Client: My target is an acylphosphatase from Armatimonadota: MIRLSAKVQGHVQGVGFRYWAHHTAQRLTGMGGGYVKNLADGSVEVEAEALERAPLQAFLAELHRGPAQAQVTAVEAHWEEEVEGRHLAFRVV

The starting nanobody is: DVQLVESGGGSVQAGGSLRLSCAASGKRISDLQMGWFRQAPGKEREGVAAGVAVIDKTYYADSVKGRFTVSLDNAENTVYLQMNSLKPEDTALYYCAASEIWYTAYLRPENYKYWGQGTQVTVSS

In silico complex, binder last:
Amino acid sequence: MIRLSAKVQGHVQGVGFRYWAHHTAQRLTGMGGGYVKNLADGSVEVEAEALERAPLQAFLAELHRGPAQAQVTAVEAHWEEEVEGRHLAFRVV
Amino acid sequence: DVQLVESGGGSVQAGGSLRLSCAASGKRISDLQMGWFRQAPGKEREGVAAGVAVIDKTYYADSVKGRFTVSLDNAENTVYLQMNSLKPEDTALYYCAASEIWYTAYLRPENYKYWGQGTQVTVSS
Repeated sequence: MIRLSAKVQGHVQGVGFRYWAHHTAQRLTGMGGGYVKNLADGSVEVEAEALERAPLQAFLAELHRGPAQAQVTAVEAHWEEEVEGRHLAFRVV
Repeated sequence: DVQLVESGGGSVQAGGSLRLSCAASGKRISDLQMGWFRQAPGKEREGVAAGVAVIDKTYYADSVKGRFTVSLDNAENTVYLQMNSLKPEDTALYYCAASEIWYTAYLRPENYKYWGQGTQVTVSS
């Protein structure tokens, strides 16, 4: 599998970001499991897995935008290829 | 490690055009935020343009909008800056830069980790 790990910074907590990310992941064809989590420093941490890169790239592009109430100022992203999946579903943590 | 090599600089008369190239190695430019910067003598380095492949967007300083165009060639792992309608004020050393972190402040040099050596652009009256 391919794994995308992202850290999203800005005005991204308390704006429906995690709920929006969950729904976005479920709408993208070919997306596997993962999680979305608020961090203590005000950022949002996201992990997602898929068999192909394309759905993860679409998800990453969505993370740059965020929900309407969010203001995203930075996205850090890391890719791991040829990994075993570790998520059965995409979860809000 | 990302390495960046600029080329295409030179001398041109006002109103002319140049195309700068930045060949990248070490990572795919599709996984990077790519930027063009310039520094004139006695001035601070300033952002000129940026390309963000993941969202298929380009960004420009107000001083170059409508005259300069950034494009990315993923197959050649190369970023271009097409500079049209050049003015003497565009005379500077031009740098290619890259970052692994996608900042929305795309034209701030502090947000870029990797830098090329620069290529000189000189525009005469």

How does it sit, numbering each chain sequentially?

Consultant: Every structure and outcome here is computed, with nothing measured. The binder's CDR3 lies along a target strand: Trp102 and Thr104 form backbone hydrogen bonds with target Val75 and Thr73 and pack against them. Trp102 also meets target His64, while Ile101 and Tyr103 touch target Glu76 and Ala74. In CDR2, Val54 rests on Leu60 of a target helix, and Ile55 on its Ala61 and His64. In CDR1, Arg28 and Asp31 form salt bridges with target Glu81 and Arg53, respectively.

Client: With that as the working design, what about methionine in place of the binder's Asp31 and asparagine in place of Val54?

Consultant: This candidate ranks lower. Methionine cannot keep the salt bridge to target Arg53, and polar asparagine probably suits target Leu60 less than valine does. No reliable pose emerges, so the new contacts are unknown.

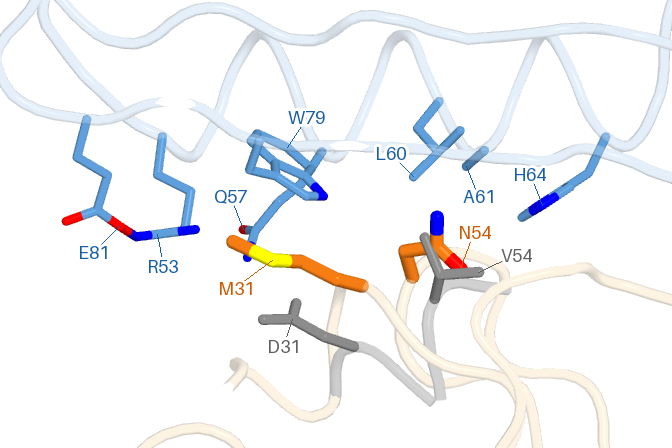
Replacements methionine 31 and asparagine 54 near target Arg53 and Leu60, with old side chains gray, new ones orange and target residues blue. Throughout, dashed lines are the polar contacts of just the one model drawn; the discussion ignores those that don't recur across predictions.

Client: Leucine in place of Asp31, with asparagine in place of Thr104?

Consultant: Predicted affinity falls. The charge facing target Arg53 disappears, whereas asparagine could in principle keep the backbone bond to target Thr73. With the pose uncertain, neither replacement can be singled out.

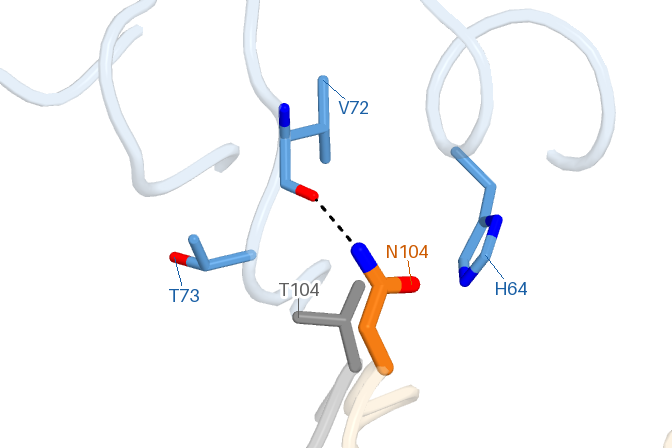
Asparagine in place of Thr104, with target His64, Val72 and Thr73.

Client: And leucine in place of Asp31 with threonine in place of Ile55?

Consultant: Predicted binding is reduced. Besides losing the salt bridge, this candidate offers target Ala61 and His64 less hydrophobic surface. That is chemical inference, since its placement is unresolved.

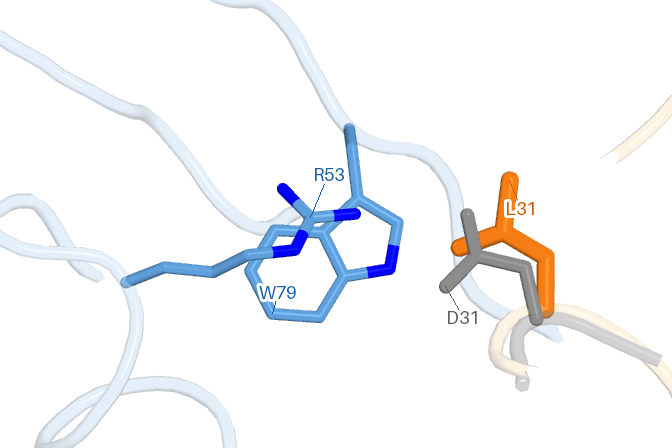
Leucine in place of Asp31, with target Arg53 and Trp79.

Client: What about glutamate in place of Arg28 and tyrosine in place of Ile55?

Consultant: The pair is predicted to weaken binding. Arg28 sits near the like charge of target Arg53, but reversing it may just exchange that repulsion for one with target Glu81. Tyrosine might also crowd the helix, though there is no dependable pose to check.

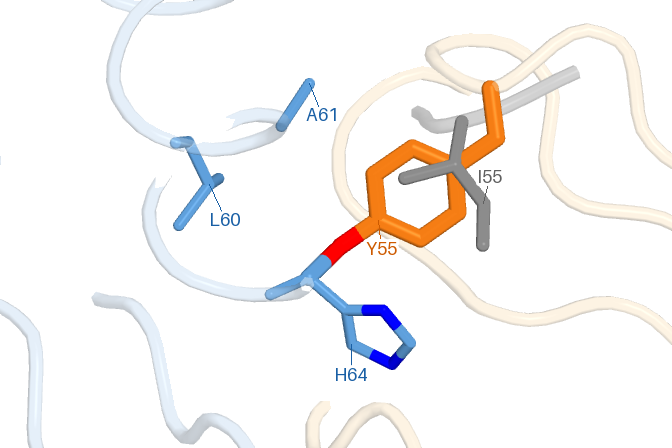
Tyrosine in place of Ile55, with target Leu60, Ala61 and His64.

Client: Leucine in place of both Ile55 and Tyr103?

Consultant: That ranks lower, with no settled pose. The original residues cover target Ala61, His64 and Ala74. Leucine is hydrophobic too, so shape may matter at one or both positions.

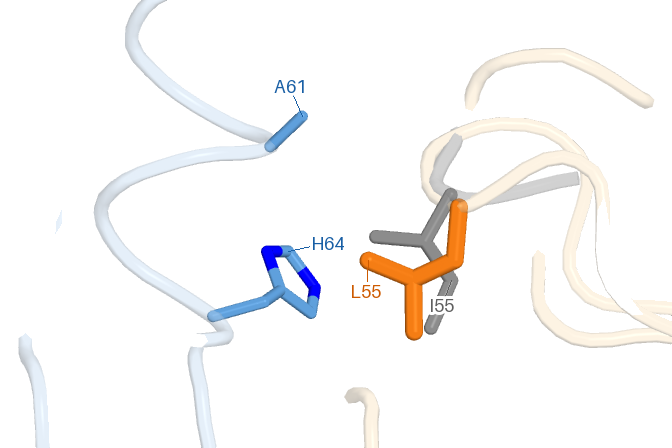
Leucine in place of Ile55, with target Ala61 and His64.

Client: Tryptophan in place of Glu100, and threonine in place of Trp102?

Consultant: Predicted affinity falls sharply. Glu100 only grazes target Ala77, whereas Trp102 spans target His64 and Val75, linking helix and strand. Threonine is probably too small for that, although the new contacts are unclear and the added tryptophan may also cost something.

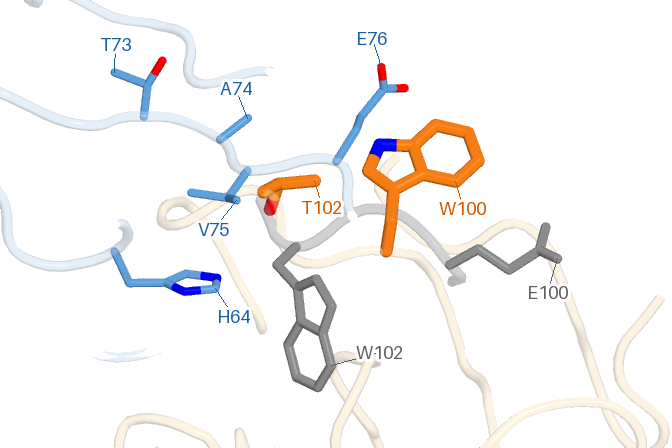
Tryptophan 100 and threonine 102 as replacements, with target His64, Val75 and Glu76.

Client: Alanine in place of Asp31, with valine in place of Thr104?

Consultant: This is predicted to weaken binding, and yields no trustworthy pose. Alanine cannot pair with target Arg53, and valine keeps threonine's shape but drops its hydroxyl beside target Thr73. Either loss could contribute.

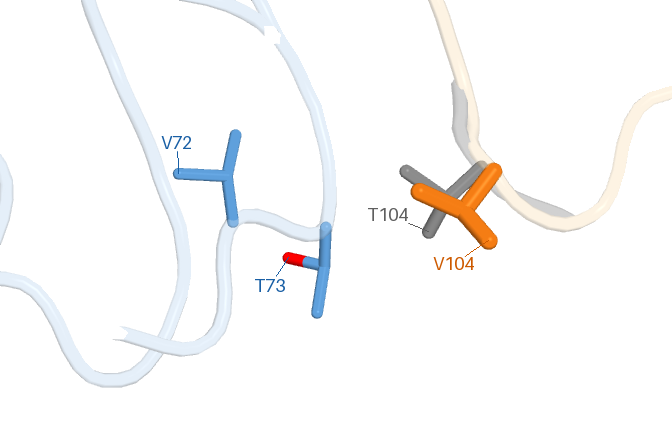
Valine in place of Thr104, with target Val72 and Thr73.

Client: Glutamine in place of Ile101, and phenylalanine in place of Tyr103?

Consultant: The candidate ranks lower. Flexible glutamine may fit less neatly against target Glu76 than branched isoleucine, while the ring that meets target Ala74 loses its hydroxyl. Where either new side chain settles is uncertain.

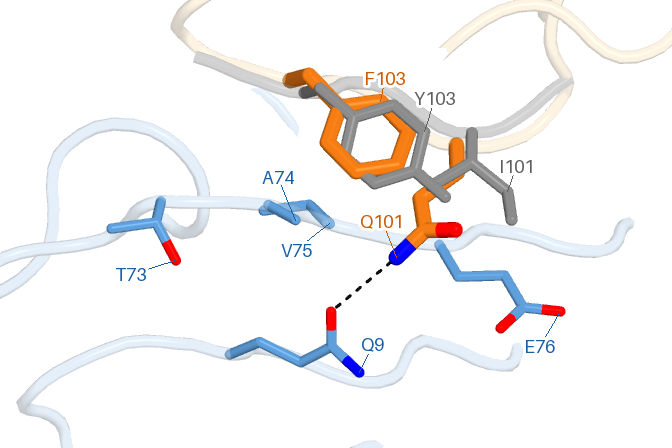
Glutamine 101 and phenylalanine 103 as replacements, with target Ala74 and Glu76.

Client: Suppose glutamate in place of Asp31 comes with tryptophan in place of Glu100.

Consultant: Predicted affinity is lower. Glutamate keeps the charge, but its extra length may fit target Arg53 poorly, or tryptophan may be too bulky near target Ala77. The pose is too doubtful to decide.

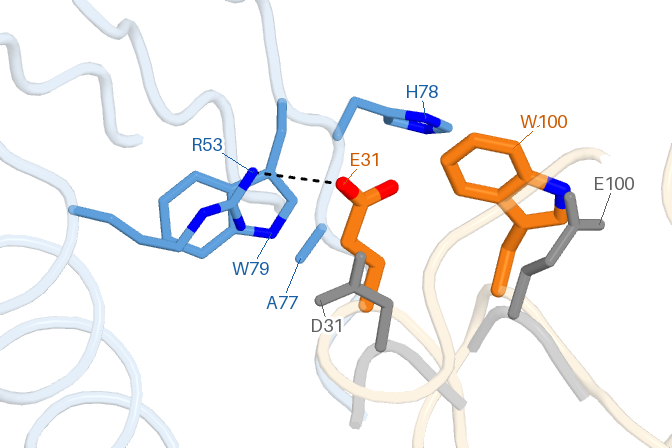
Glutamate 31 and tryptophan 100 as replacements, with target Arg53, Ala77 and Trp79.

Client: Glutamine in place of Trp102, with asparagine in place of Tyr103?

Consultant: Predicted binding is greatly reduced, and the binder cannot be placed reliably. Two aromatic rings covering target His64, Ala74 and Val75 give way to smaller amides, probably sacrificing much of that packing. Both steep drops so far involve losing Trp102, which suggests an anchor without isolating it.

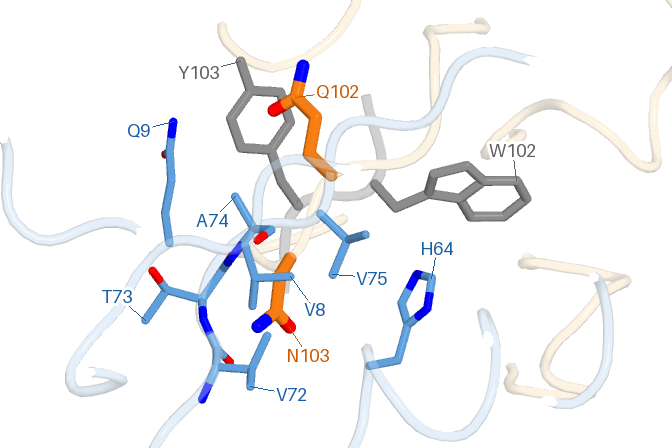
Replacements glutamine 102 and asparagine 103 laid onto the working design's pose, with target His64, Ala74 and Val75.

Client: What if valine in place of Asp31 accompanies phenylalanine in place of Tyr103?

Consultant: Predicted affinity falls. Phenylalanine still offers target Ala74 a ring, but valine has no charge for target Arg53. The lost salt bridge is a plausible cause, though without a clear pose the missing hydroxyl remains suspect too.

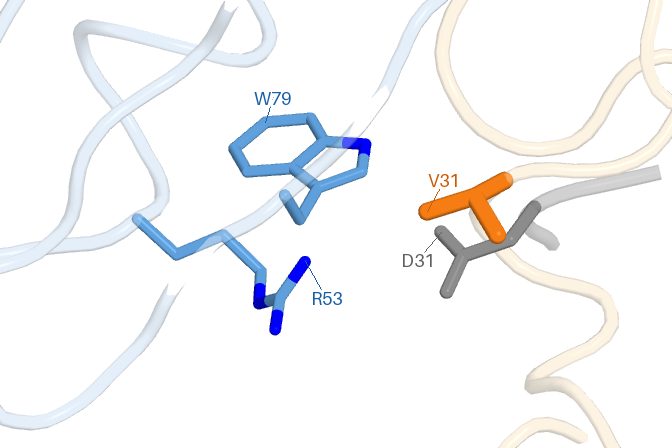
Valine in place of Asp31, with target Arg53 and Trp79.

Client: Asparagine in place of both Asp31 and Tyr103?

Consultant: Together they are predicted to weaken binding. Asparagine resembles aspartate in size but cannot form a salt bridge with target Arg53, and it offers target Ala74 less surface than tyrosine. Both may matter; the new contacts are undetermined.

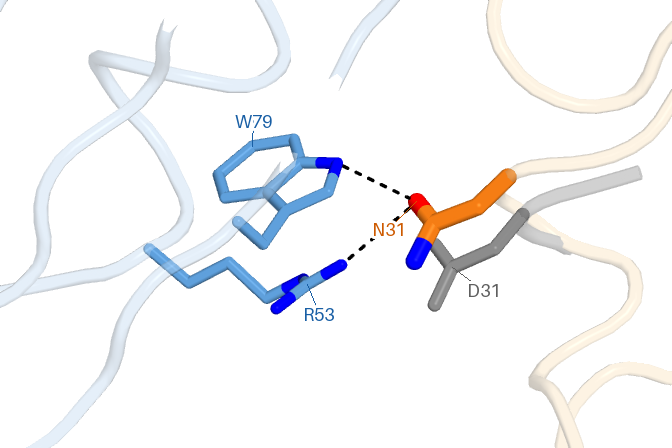
Asparagine in place of Asp31, with target Arg53 and Trp79.

Client: Histidine in place of Arg28, and serine in place of Asp31?

Consultant: This ranks lower, with its placement in doubt. Histidine is mostly neutral and serine uncharged, so the salt bridges to target Glu81 and Arg53 probably both go. Easing the repulsion at position 28 apparently does not compensate.

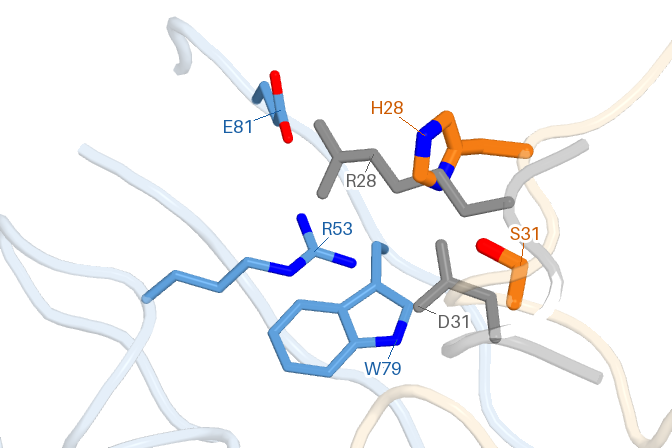
Histidine 28 and serine 31 as replacements, with target Arg53, Trp79 and Glu81.

Client: Valine in place of Glu100, with asparagine in place of Thr104?

Consultant: Predicted affinity rises sharply, and both replacements enter the working design. Where glutamate grazes only target Ala77, valine brushes target Val75, Glu76 and Ala77. Asn104 keeps the backbone bond and packing with target Thr73, which the binder's Trp102 now also reaches.

These modest contact changes hardly explain so large a gain. Removing a negative charge near target Glu76 may help the loop settle. Asn104 also appears in the lower-ranked candidate with leucine at 31, so its partner matters, but neither replacement is seen alone.

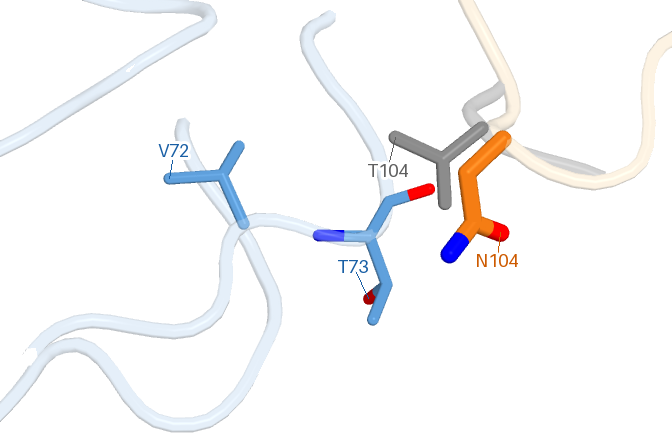
Asparagine in place of Thr104, with target Val72 and Thr73.

Client: From there, leucine in place of Val54 and threonine in place of Ile101?

Consultant: That ranks far higher and becomes the working design. Just before the change, Val54 touches target Leu60, Ala61 and His64; leucine instead lies against target Gln57, Leu60 and Ala61, where its longer reach may fit the helix better. Threonine keeps isoleucine's contact with target Glu76 and its branching next to the backbone, while adding polarity that may suit an acidic neighbor. The credit belongs to the pair.

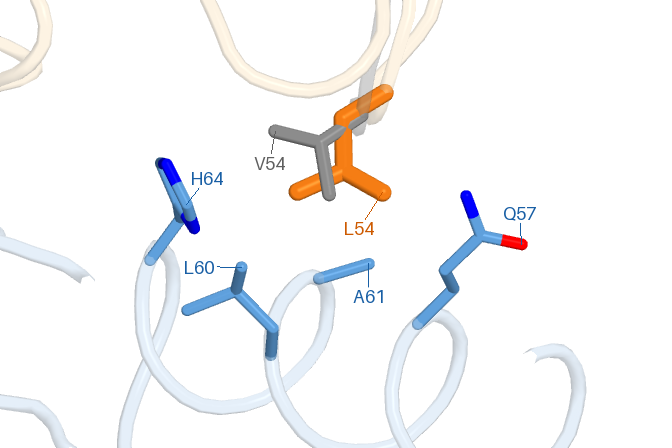
Leucine in place of Val54, with target Gln57, Leu60, Ala61 and His64.

Client: And aspartate in place of Thr101, with methionine in place of Asn104?

Consultant: Predicted affinity is much lower, so neither is kept. Aspartate brings a negative charge to the position touching target Glu76, probably causing repulsion. Long, nonpolar methionine may also unsettle the backbone pairing with target Thr73. No convincing pose is available to separate these explanations.

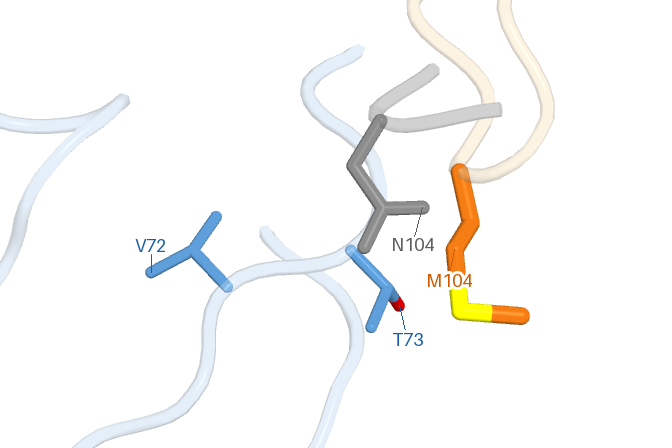
Methionine in place of Asn104, laid onto the working design's pose, with target Val72 and Thr73.

Client: Which design comes out best overall?

Consultant: The one combining Leu54, Val100, Thr101 and Asn104: DVQLVESGGGSVQAGGSLRLSCAASGKRISDLQMGWFRQAPGKEREGVAAGVALIDKTYYADSVKGRFTVSLDNAENTVYLQMNSLKPEDTALYYCAASVTWYNAYLRPENYKYWGQGTQVTVSS

It ranks far higher than the start, and its interface is predicted with confidence. Trp102 contacts target His64 and the whole stretch from Val72 to Val75. Both salt bridges remain, and Asp31 also packs against and hydrogen bonds to target Trp79.

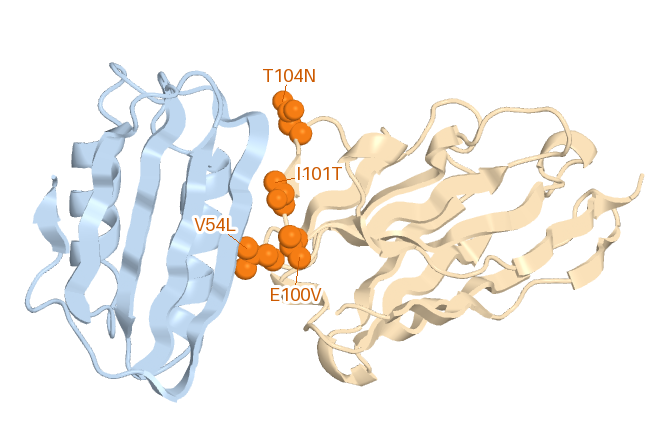
The whole final complex, target pale blue and binder pale orange, with side chains that differ from the start as orange spheres.

Client: So what does this target want from a binder?

Consultant: The predictions favor a CDR3 paired with the target strand through the backbones of positions 102 and 104, with tryptophan at 102 reaching the helix and tyrosine at 103 over target Ala74. Around them they favor compact, uncharged side chains: valine at 100, threonine at 101 and asparagine at 104. The helix appears to suit aliphatic residues, leucine at 54 and isoleucine at 55, while Arg28 and Asp31 complement target Glu81 and Arg53.

They argue against replacing Asp31, even with glutamate, shrinking the aromatic residues, placing negative charge near target Glu76, or putting bulk at 100 or a nonpolar side chain at 104. Because every candidate changes two positions, each single-position preference remains an inference.